# Side-chain swaps in a nanobody against a putative thioredoxin

The target is a putative thioredoxin from Methanosphaera stadtmanae.

Target sequence: MVVLLEVFTSKNCPFCPKAIAAVEEAVKELGSQVEYKHYDVDEDVDKTMEYKIMSVPTIVVNGRVAFRDAPEPKRLISKIKRNMK

Starting nanobody, numbered sequentially along the chain: EVQLVESGGGLVEAGGSLRLSCVASGLTLSHVTMAWFRQVPGQEREFVSHIIWNGGTPYYADSVKGRFTISRDNAKNAMYLQMNELKPDDTAVYYCAAIEARFGPDGRIVLRFFWGQGTQVTVSS

Computed backbone of the complex, before any changes:
């Protein structure tokens, strides 16, 4: 089953590059098992409000907020694998 | 205290036009991203349009592109939605929304959402 991985960032967000790097490492390791989408909270207002994103960075796994920080790649990968069931 | 107040809704025949207004107090609209949403009772809110805090090209949902125009008047601290070529499917309560992004503790960016009370638009066939 393919896991949907969605990342929310903004301009001038100090920890967003670390979150993107962790997501990119997870995508590289898990390949086609993950569908990755990157949103900017000012450009992607509909998604930002739909998921009620309260801060950035925020990582959403299968439509549910999973991290409100920049997790280490291994921790992110573990979370994604638990959602593959 | 932040308030967003919509106005300009009403009843209009299909093919007609309406202009919605959103006036803000307690918030400077030129510093926040502003959006219009709409909702039919029993359905989830649907994104309509937004304009980014720093300007740029506005964004529109496909269902309204070419018919609706979002704009902002910084002197009046107001946002507008010009709705042309209205269809019965445009019938909904229209909401003004704002996203304020600020630096929070720990260097994260914290978001605050503000919503207006809504204005009814009814398009008759």

Every complex described here is a computer model, and every binding outcome is a prediction drawn from those models.

## CDR3 along the target's loops

Binding after F113H is predicted to be stronger. In the binder's CDR3, Phe113 rests against the target's Thr48, Met49, Lys52, Ile53 and Met54. His113 keeps the packing with Thr48, Met49 and Lys52 and makes a hydrogen bond to the Ile53 backbone. A smaller ring with polar nitrogens may suit a site where nonpolar surface borders exposed backbone.

Elsewhere, binder Ile99 gains contact with target Thr48, while binder Thr33 and His50 lose hydrogen bonds to target Asp42, and binder Phe47 leaves target Val45. This mutant becomes the working design.

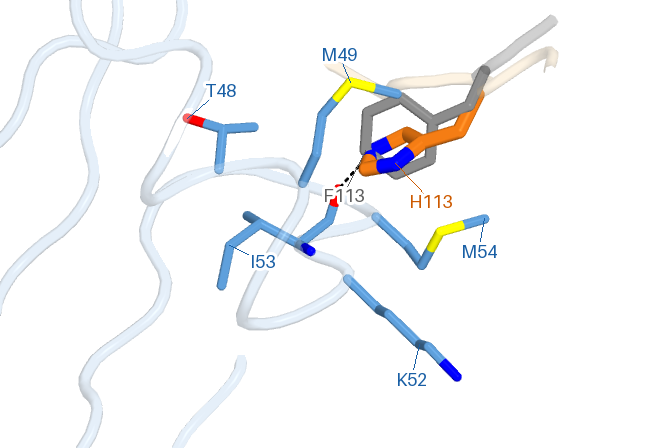
F113H beside target Thr48, Met49, Lys52, Ile53 and Met54, with the old side chain in gray, the new one in orange and the target's residues in blue. Dashes in these pictures mark polar contacts in a single prediction; the text goes by what most predictions agree on, which may be fewer bonds.

For I99V with I109R, both in CDR3, the prediction is a large setback. Shortening Ile99 to valine keeps target Met49 in reach but gives up Val45 and Thr48. Arg109 retains the isoleucine's contacts with target Cys13 and Val56, adds packing on Asn12, and hydrogen-bonds to Ser10 and the Lys11 backbone. The lost nonpolar packing, or the cost of partly burying a charge, may outweigh these additions. Neither swap is kept.

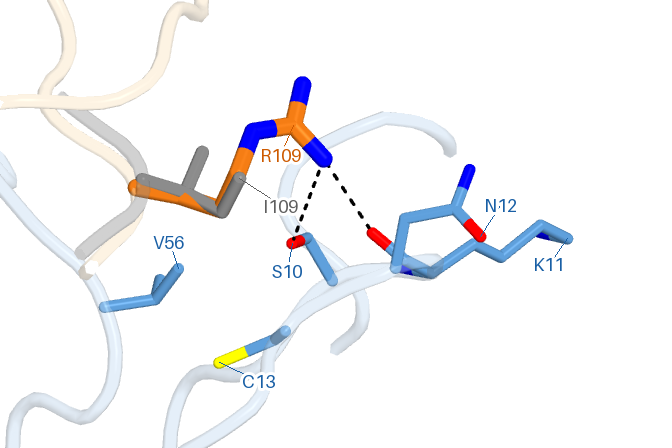
I109R beside target Ser10, Lys11, Asn12, Cys13 and Val56.

## CDR2 and the sides of CDR3

The binder's CDR2 is changed by W53S, with no net effect on predicted binding. In the working design, Trp53 only grazes target Asp42, and Ser53 has no lasting contact at all. The large ring seems to contribute little here. The working design keeps Trp53.

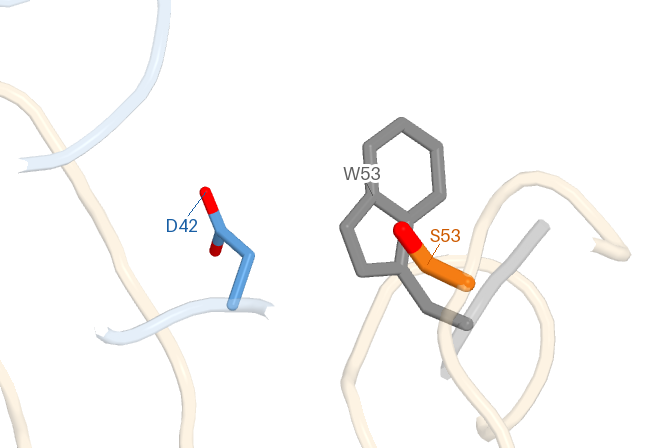
W53S near target Asp42.

Binding after the CDR3 swaps V110S and H113Y is predicted to be much weaker. Position 110 skims target Met54 and Ser55 as either valine or serine. Tyr113 keeps the hydrogen bond to the target's Ile53 backbone and adds one to the Thr48 backbone, but it no longer packs against Thr48 or Lys52. Binder Ile99 also loses Thr48.

The longer ring may crowd this site, or the loop may need valine, which favors an extended backbone. The pair cannot separate these explanations, and both swaps are dropped.

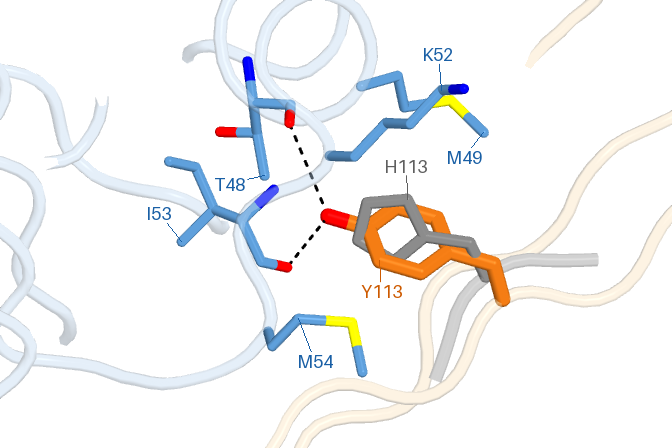
H113Y beside target Thr48, Met49, Lys52, Ile53 and Met54.

R108K with I109F, again in CDR3, amounts to a major predicted setback. Arg108 lies against target Phe15 and hydrogen-bonds to the Arg68 backbone, whereas Lys108 only brushes Arg68. Lysine keeps the charge but lacks the flat guanidinium group that suits aromatic neighbors. Phe109 preserves the contacts with target Cys13 and Val56 and reaches Ser10. The visible losses are at 108, though the bulkier ring at 109 could share the blame. The working design is unchanged.

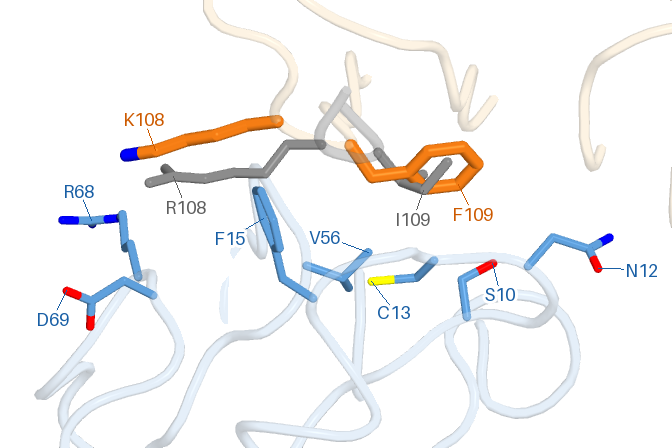
R108K and I109F near target Ser10, Cys13, Phe15, Val56 and Arg68.

The next mutant combines I52V in CDR2 with A98N in CDR3, and severe impairment of binding is predicted. Before and after, position 52 has only a glancing contact with target Asp42, as does position 98 with target Met49. These contacts do not explain the result, and the mutant is set aside.

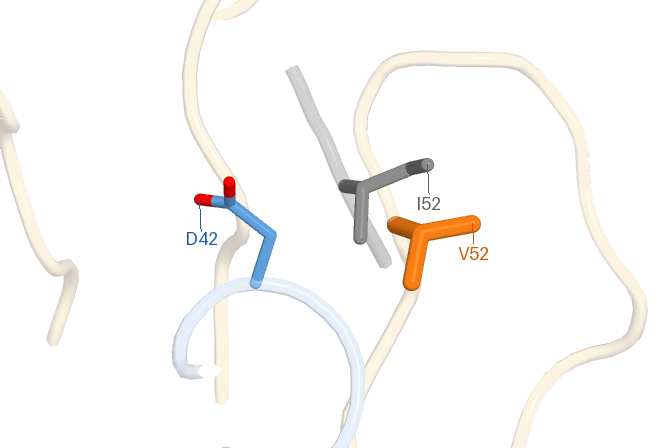
I52V near target Asp42.

Binding after I52T in CDR2 and A101Q in CDR3 is computed to be stronger. Thr52 settles against target Asp42, which the isoleucine only grazed. Ala101 has no stable contact, but Gln101 is long enough to hydrogen-bond to target Ser10 and Asp42. Binder Thr33 also regains its hydrogen bond to Asp42, and binder His50 packs against target Glu43.

Neutral polar groups plausibly suit this acidic loop because they can replace the water that a carboxylate gives up on binding. The credit belongs to the pair, and both swaps enter the working design.

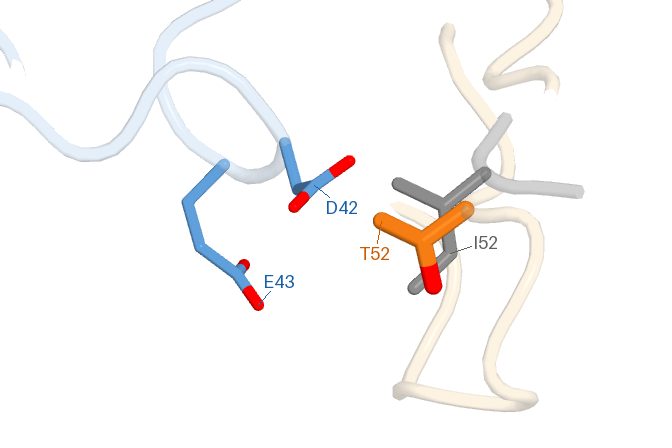
I52T beside target Asp42 and Glu43.

On this new background, W53S comes out as a neutral change in predicted binding. Trp53 now hydrogen-bonds to target Asp42, and serine reduces that to a faint contact. Binder His50 also loses a hydrogen bond to the target's Glu43 backbone, and binder Ile109 leaves target Pro14. The tryptophan's bond may be dispensable because binder Thr33 and Gln101 already serve Asp42. The swap is not adopted.

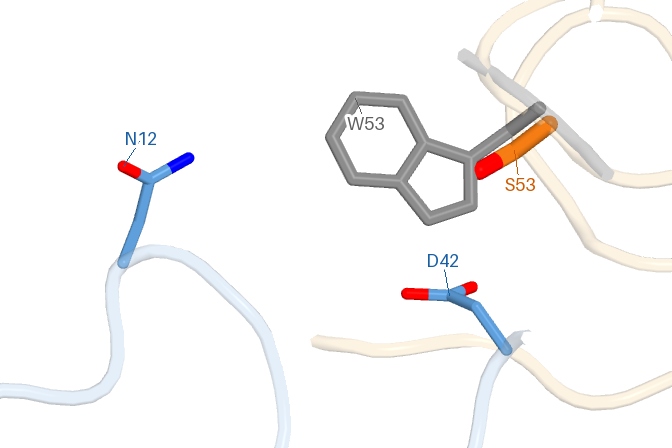
W53S with target Asn12 and Asp42.

## The nonpolar patch from target Val41 to Met54

When CDR3 is changed by L111E, the predicted result is severe impairment. Leu111 nestles among target Val41, Ile53 and Met54, and its backbone hydrogen-bonds to that of Met54. With glutamate, the model finds no reliable way to place the binder. Burying a carboxylate among these nonpolar side chains is probably too costly, and Leu111 stays.

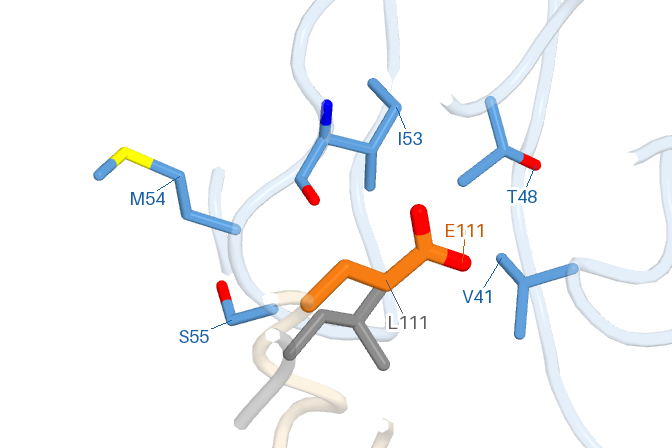
L111E, laid onto the earlier design's pose, with target Val41, Thr48, Ile53, Met54 and Ser55.

Binding after L111N is predicted to be far weaker. Asparagine is uncharged and close to leucine in size, yet the modeled binding position is again uncertain. Removing the charge is therefore not enough: the site appears to need a nonpolar side chain. The working design retains leucine.

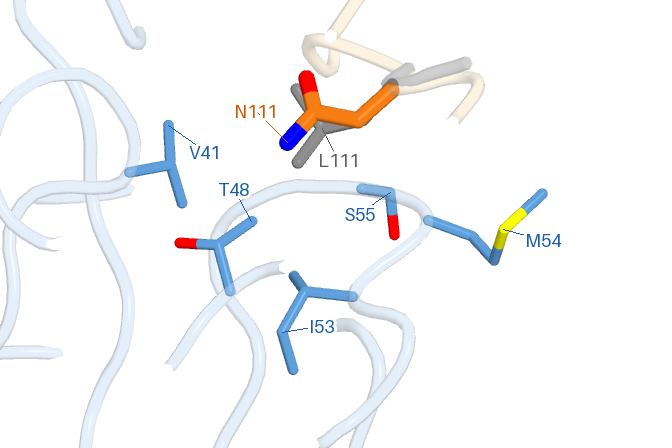
L111N with target Val41, Thr48, Ile53, Met54 and Ser55.

A35F in CDR1 with F114Y in CDR3 adds up to a large predicted setback. Ala35 sits just within reach of target Val45, while Phe35 presses on target Met49. Position 114 loses its faint contact with Met49. Meanwhile binder Ala97 loses Met49, and binder Ile99 and His113 both lose target Thr48. The new ring at 35 may push established contacts apart, though the tyrosine's part is unresolved. Neither swap is carried forward.

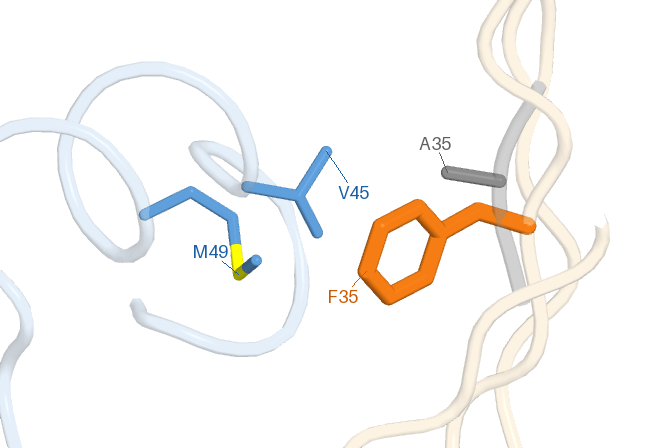
A35F beside target Val45 and Met49.

## Around target Phe15 and Asp42

The binder is changed by W53S together with the CDR3 swap D106N, and the prediction is enhanced binding. Ser53 again gives up the hydrogen bond to target Asp42. Position 106 remains at the fringe of target Phe15, but its neighbors adjust. Binder Gly107 gains a backbone-to-backbone hydrogen bond with Phe15, binder Ile109 trades target Pro14 for Asn12, and binder Arg108 releases the target's Arg68 backbone.

Since W53S alone is neutral on the same background, D106N is the likely source of the gain, alone or in concert with the serine. Removing its charge may let the loop settle closer to the target. Both swaps join the working design.

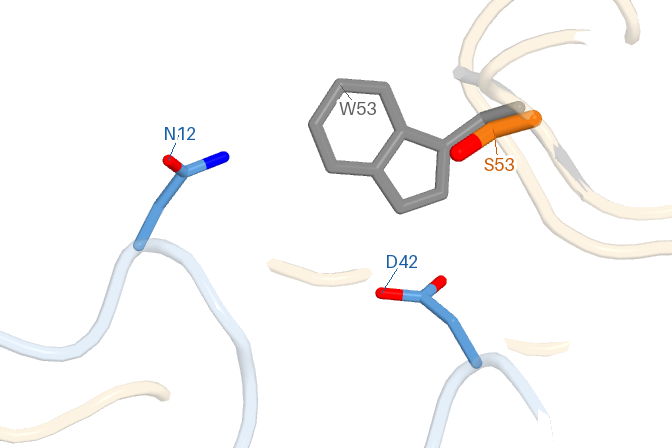
W53S with target Asn12 and Asp42.

Binding after F103I and N106R, both in CDR3, is predicted to be weaker. Phe103 lightly brushes target Asn12 and Pro14, and Ile103 loses even that. Arg106 stays as peripheral to target Phe15 as the asparagine was. However, the bond from binder Gly107 to Phe15 disappears, as does binder Ile109's contact with Asn12. Either swap could be disturbing the shape of the loop, and both are left behind.

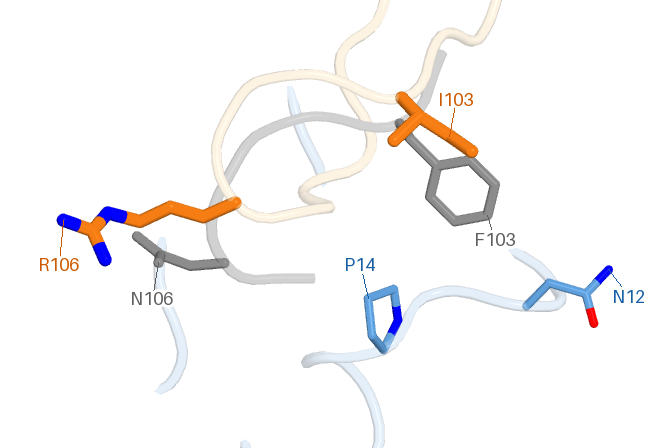
F103I and N106R with target Asn12 and Pro14.

For I99L in CDR3, the prediction is a neutral change. Ile99 packs against target Thr48 and Met49, while Leu99 keeps Thr48 and exchanges Met49 for Val41. Binder Phe37 loses target Val45. A nonpolar side chain of the same size seems to fill this space about equally well, and the working design keeps isoleucine.

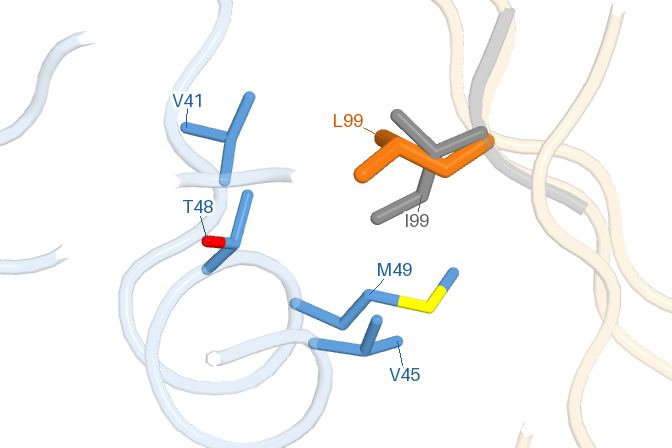
I99L among target Val41, Val45, Thr48 and Met49.

With T33D in CDR1 and G107F in CDR3, what follows in the model is a severe impairment of binding. Thr33 hydrogen-bonds to target Asp42, whereas Asp33 puts a negative charge beside it and packs on target Val45, which binder Phe37 loses. Phe107 keeps the backbone bond to target Phe15 and adds contact with Pro14, and binder Arg108 regains the target's Arg68 backbone. Repulsion between the carboxylates is a plausible cause, but losing glycine's flexibility may also matter. The mutant is dropped.

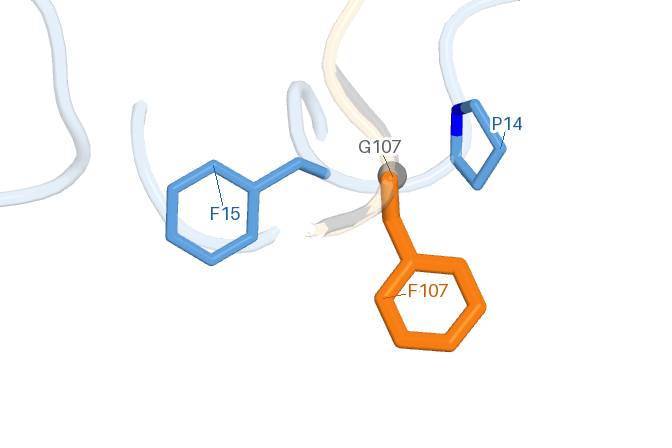
G107F beside target Pro14 and Phe15.

Binding after Q101T in CDR3 is predicted to be weaker. Gln101 bridges target Ser10 and Asp42 through hydrogen bonds, while the shorter threonine only skims target Val41 and Asp42. Binder Thr33 loses its bond to Asp42, and binder Ile109 leaves target Asn12. New contacts from binder Arg108 to the target's Arg68 backbone and from binder Leu111 to target Ser55 do not compensate. This position seems to need reach as well as polarity, so Gln101 stays.

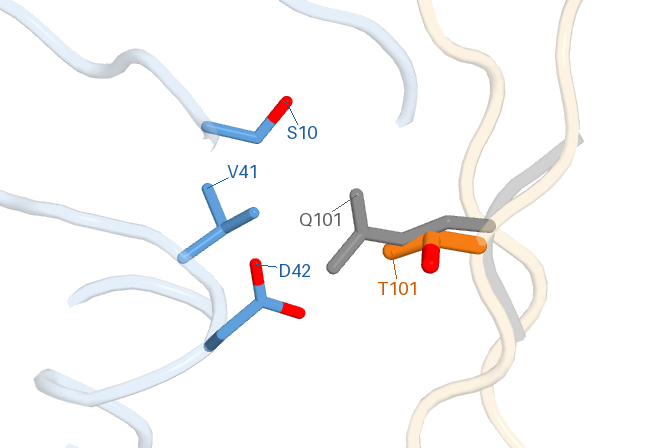
Q101T near target Ser10, Val41 and Asp42.

## The whole interface

The best design carries I52T, W53S, A101Q, D106N and F113H. It is predicted to bind much more strongly than the starting nanobody, and its interface is modeled with confidence.

Final sequence: EVQLVESGGGLVEAGGSLRLSCVASGLTLSHVTMAWFRQVPGQEREFVSHITSNGGTPYYADSVKGRFTISRDNAKNAMYLQMNELKPDDTAVYYCAAIEQRFGPNGRIVLRHFWGQGTQVTVSS

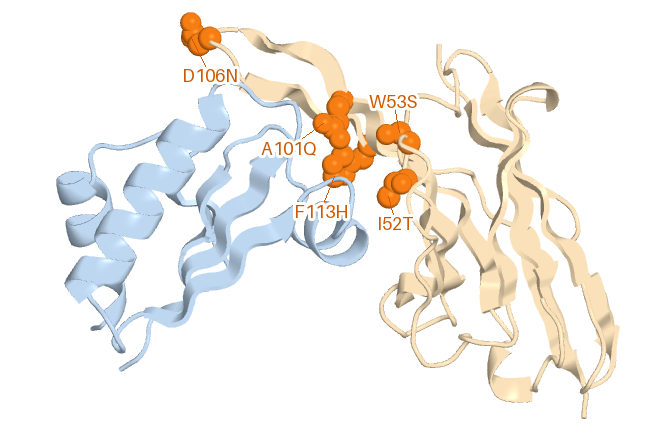
The whole final complex, with the target in pale blue, the binder in pale orange and the side chains that differ from the start as orange spheres.

The predictions favor a CDR3 that pairs its backbone with the target's at Phe15, Met54 and Val56, through binder Gly107, Leu111 and Ile109 respectively. Position 111 needs a nonpolar side chain such as leucine against target Val41, Ile53 and Met54. Isoleucine and leucine both serve at binder position 99, while binder Phe37, Ala97 and Trp115 help cover target Met49. At 113, histidine is favored, combining packing with a hydrogen bond to the target's Ile53 backbone.

Around target Asp42, the models prefer neutral polar partners: binder Thr33, Thr52 and especially a glutamine at 101 that also reaches target Ser10. Binder position 53 can be large or small. Near target Phe15, the favored arrangement has binder Arg108 and an uncharged Asn106.

The clearest things to avoid are a polar or charged residue at binder position 111 and a short side chain at 101. Less certainly, because these swaps come only in pairs, the predictions disfavor an acid at 33, large rings at 35 and 107, tyrosine at 113, and replacement of Arg108 or Ile109.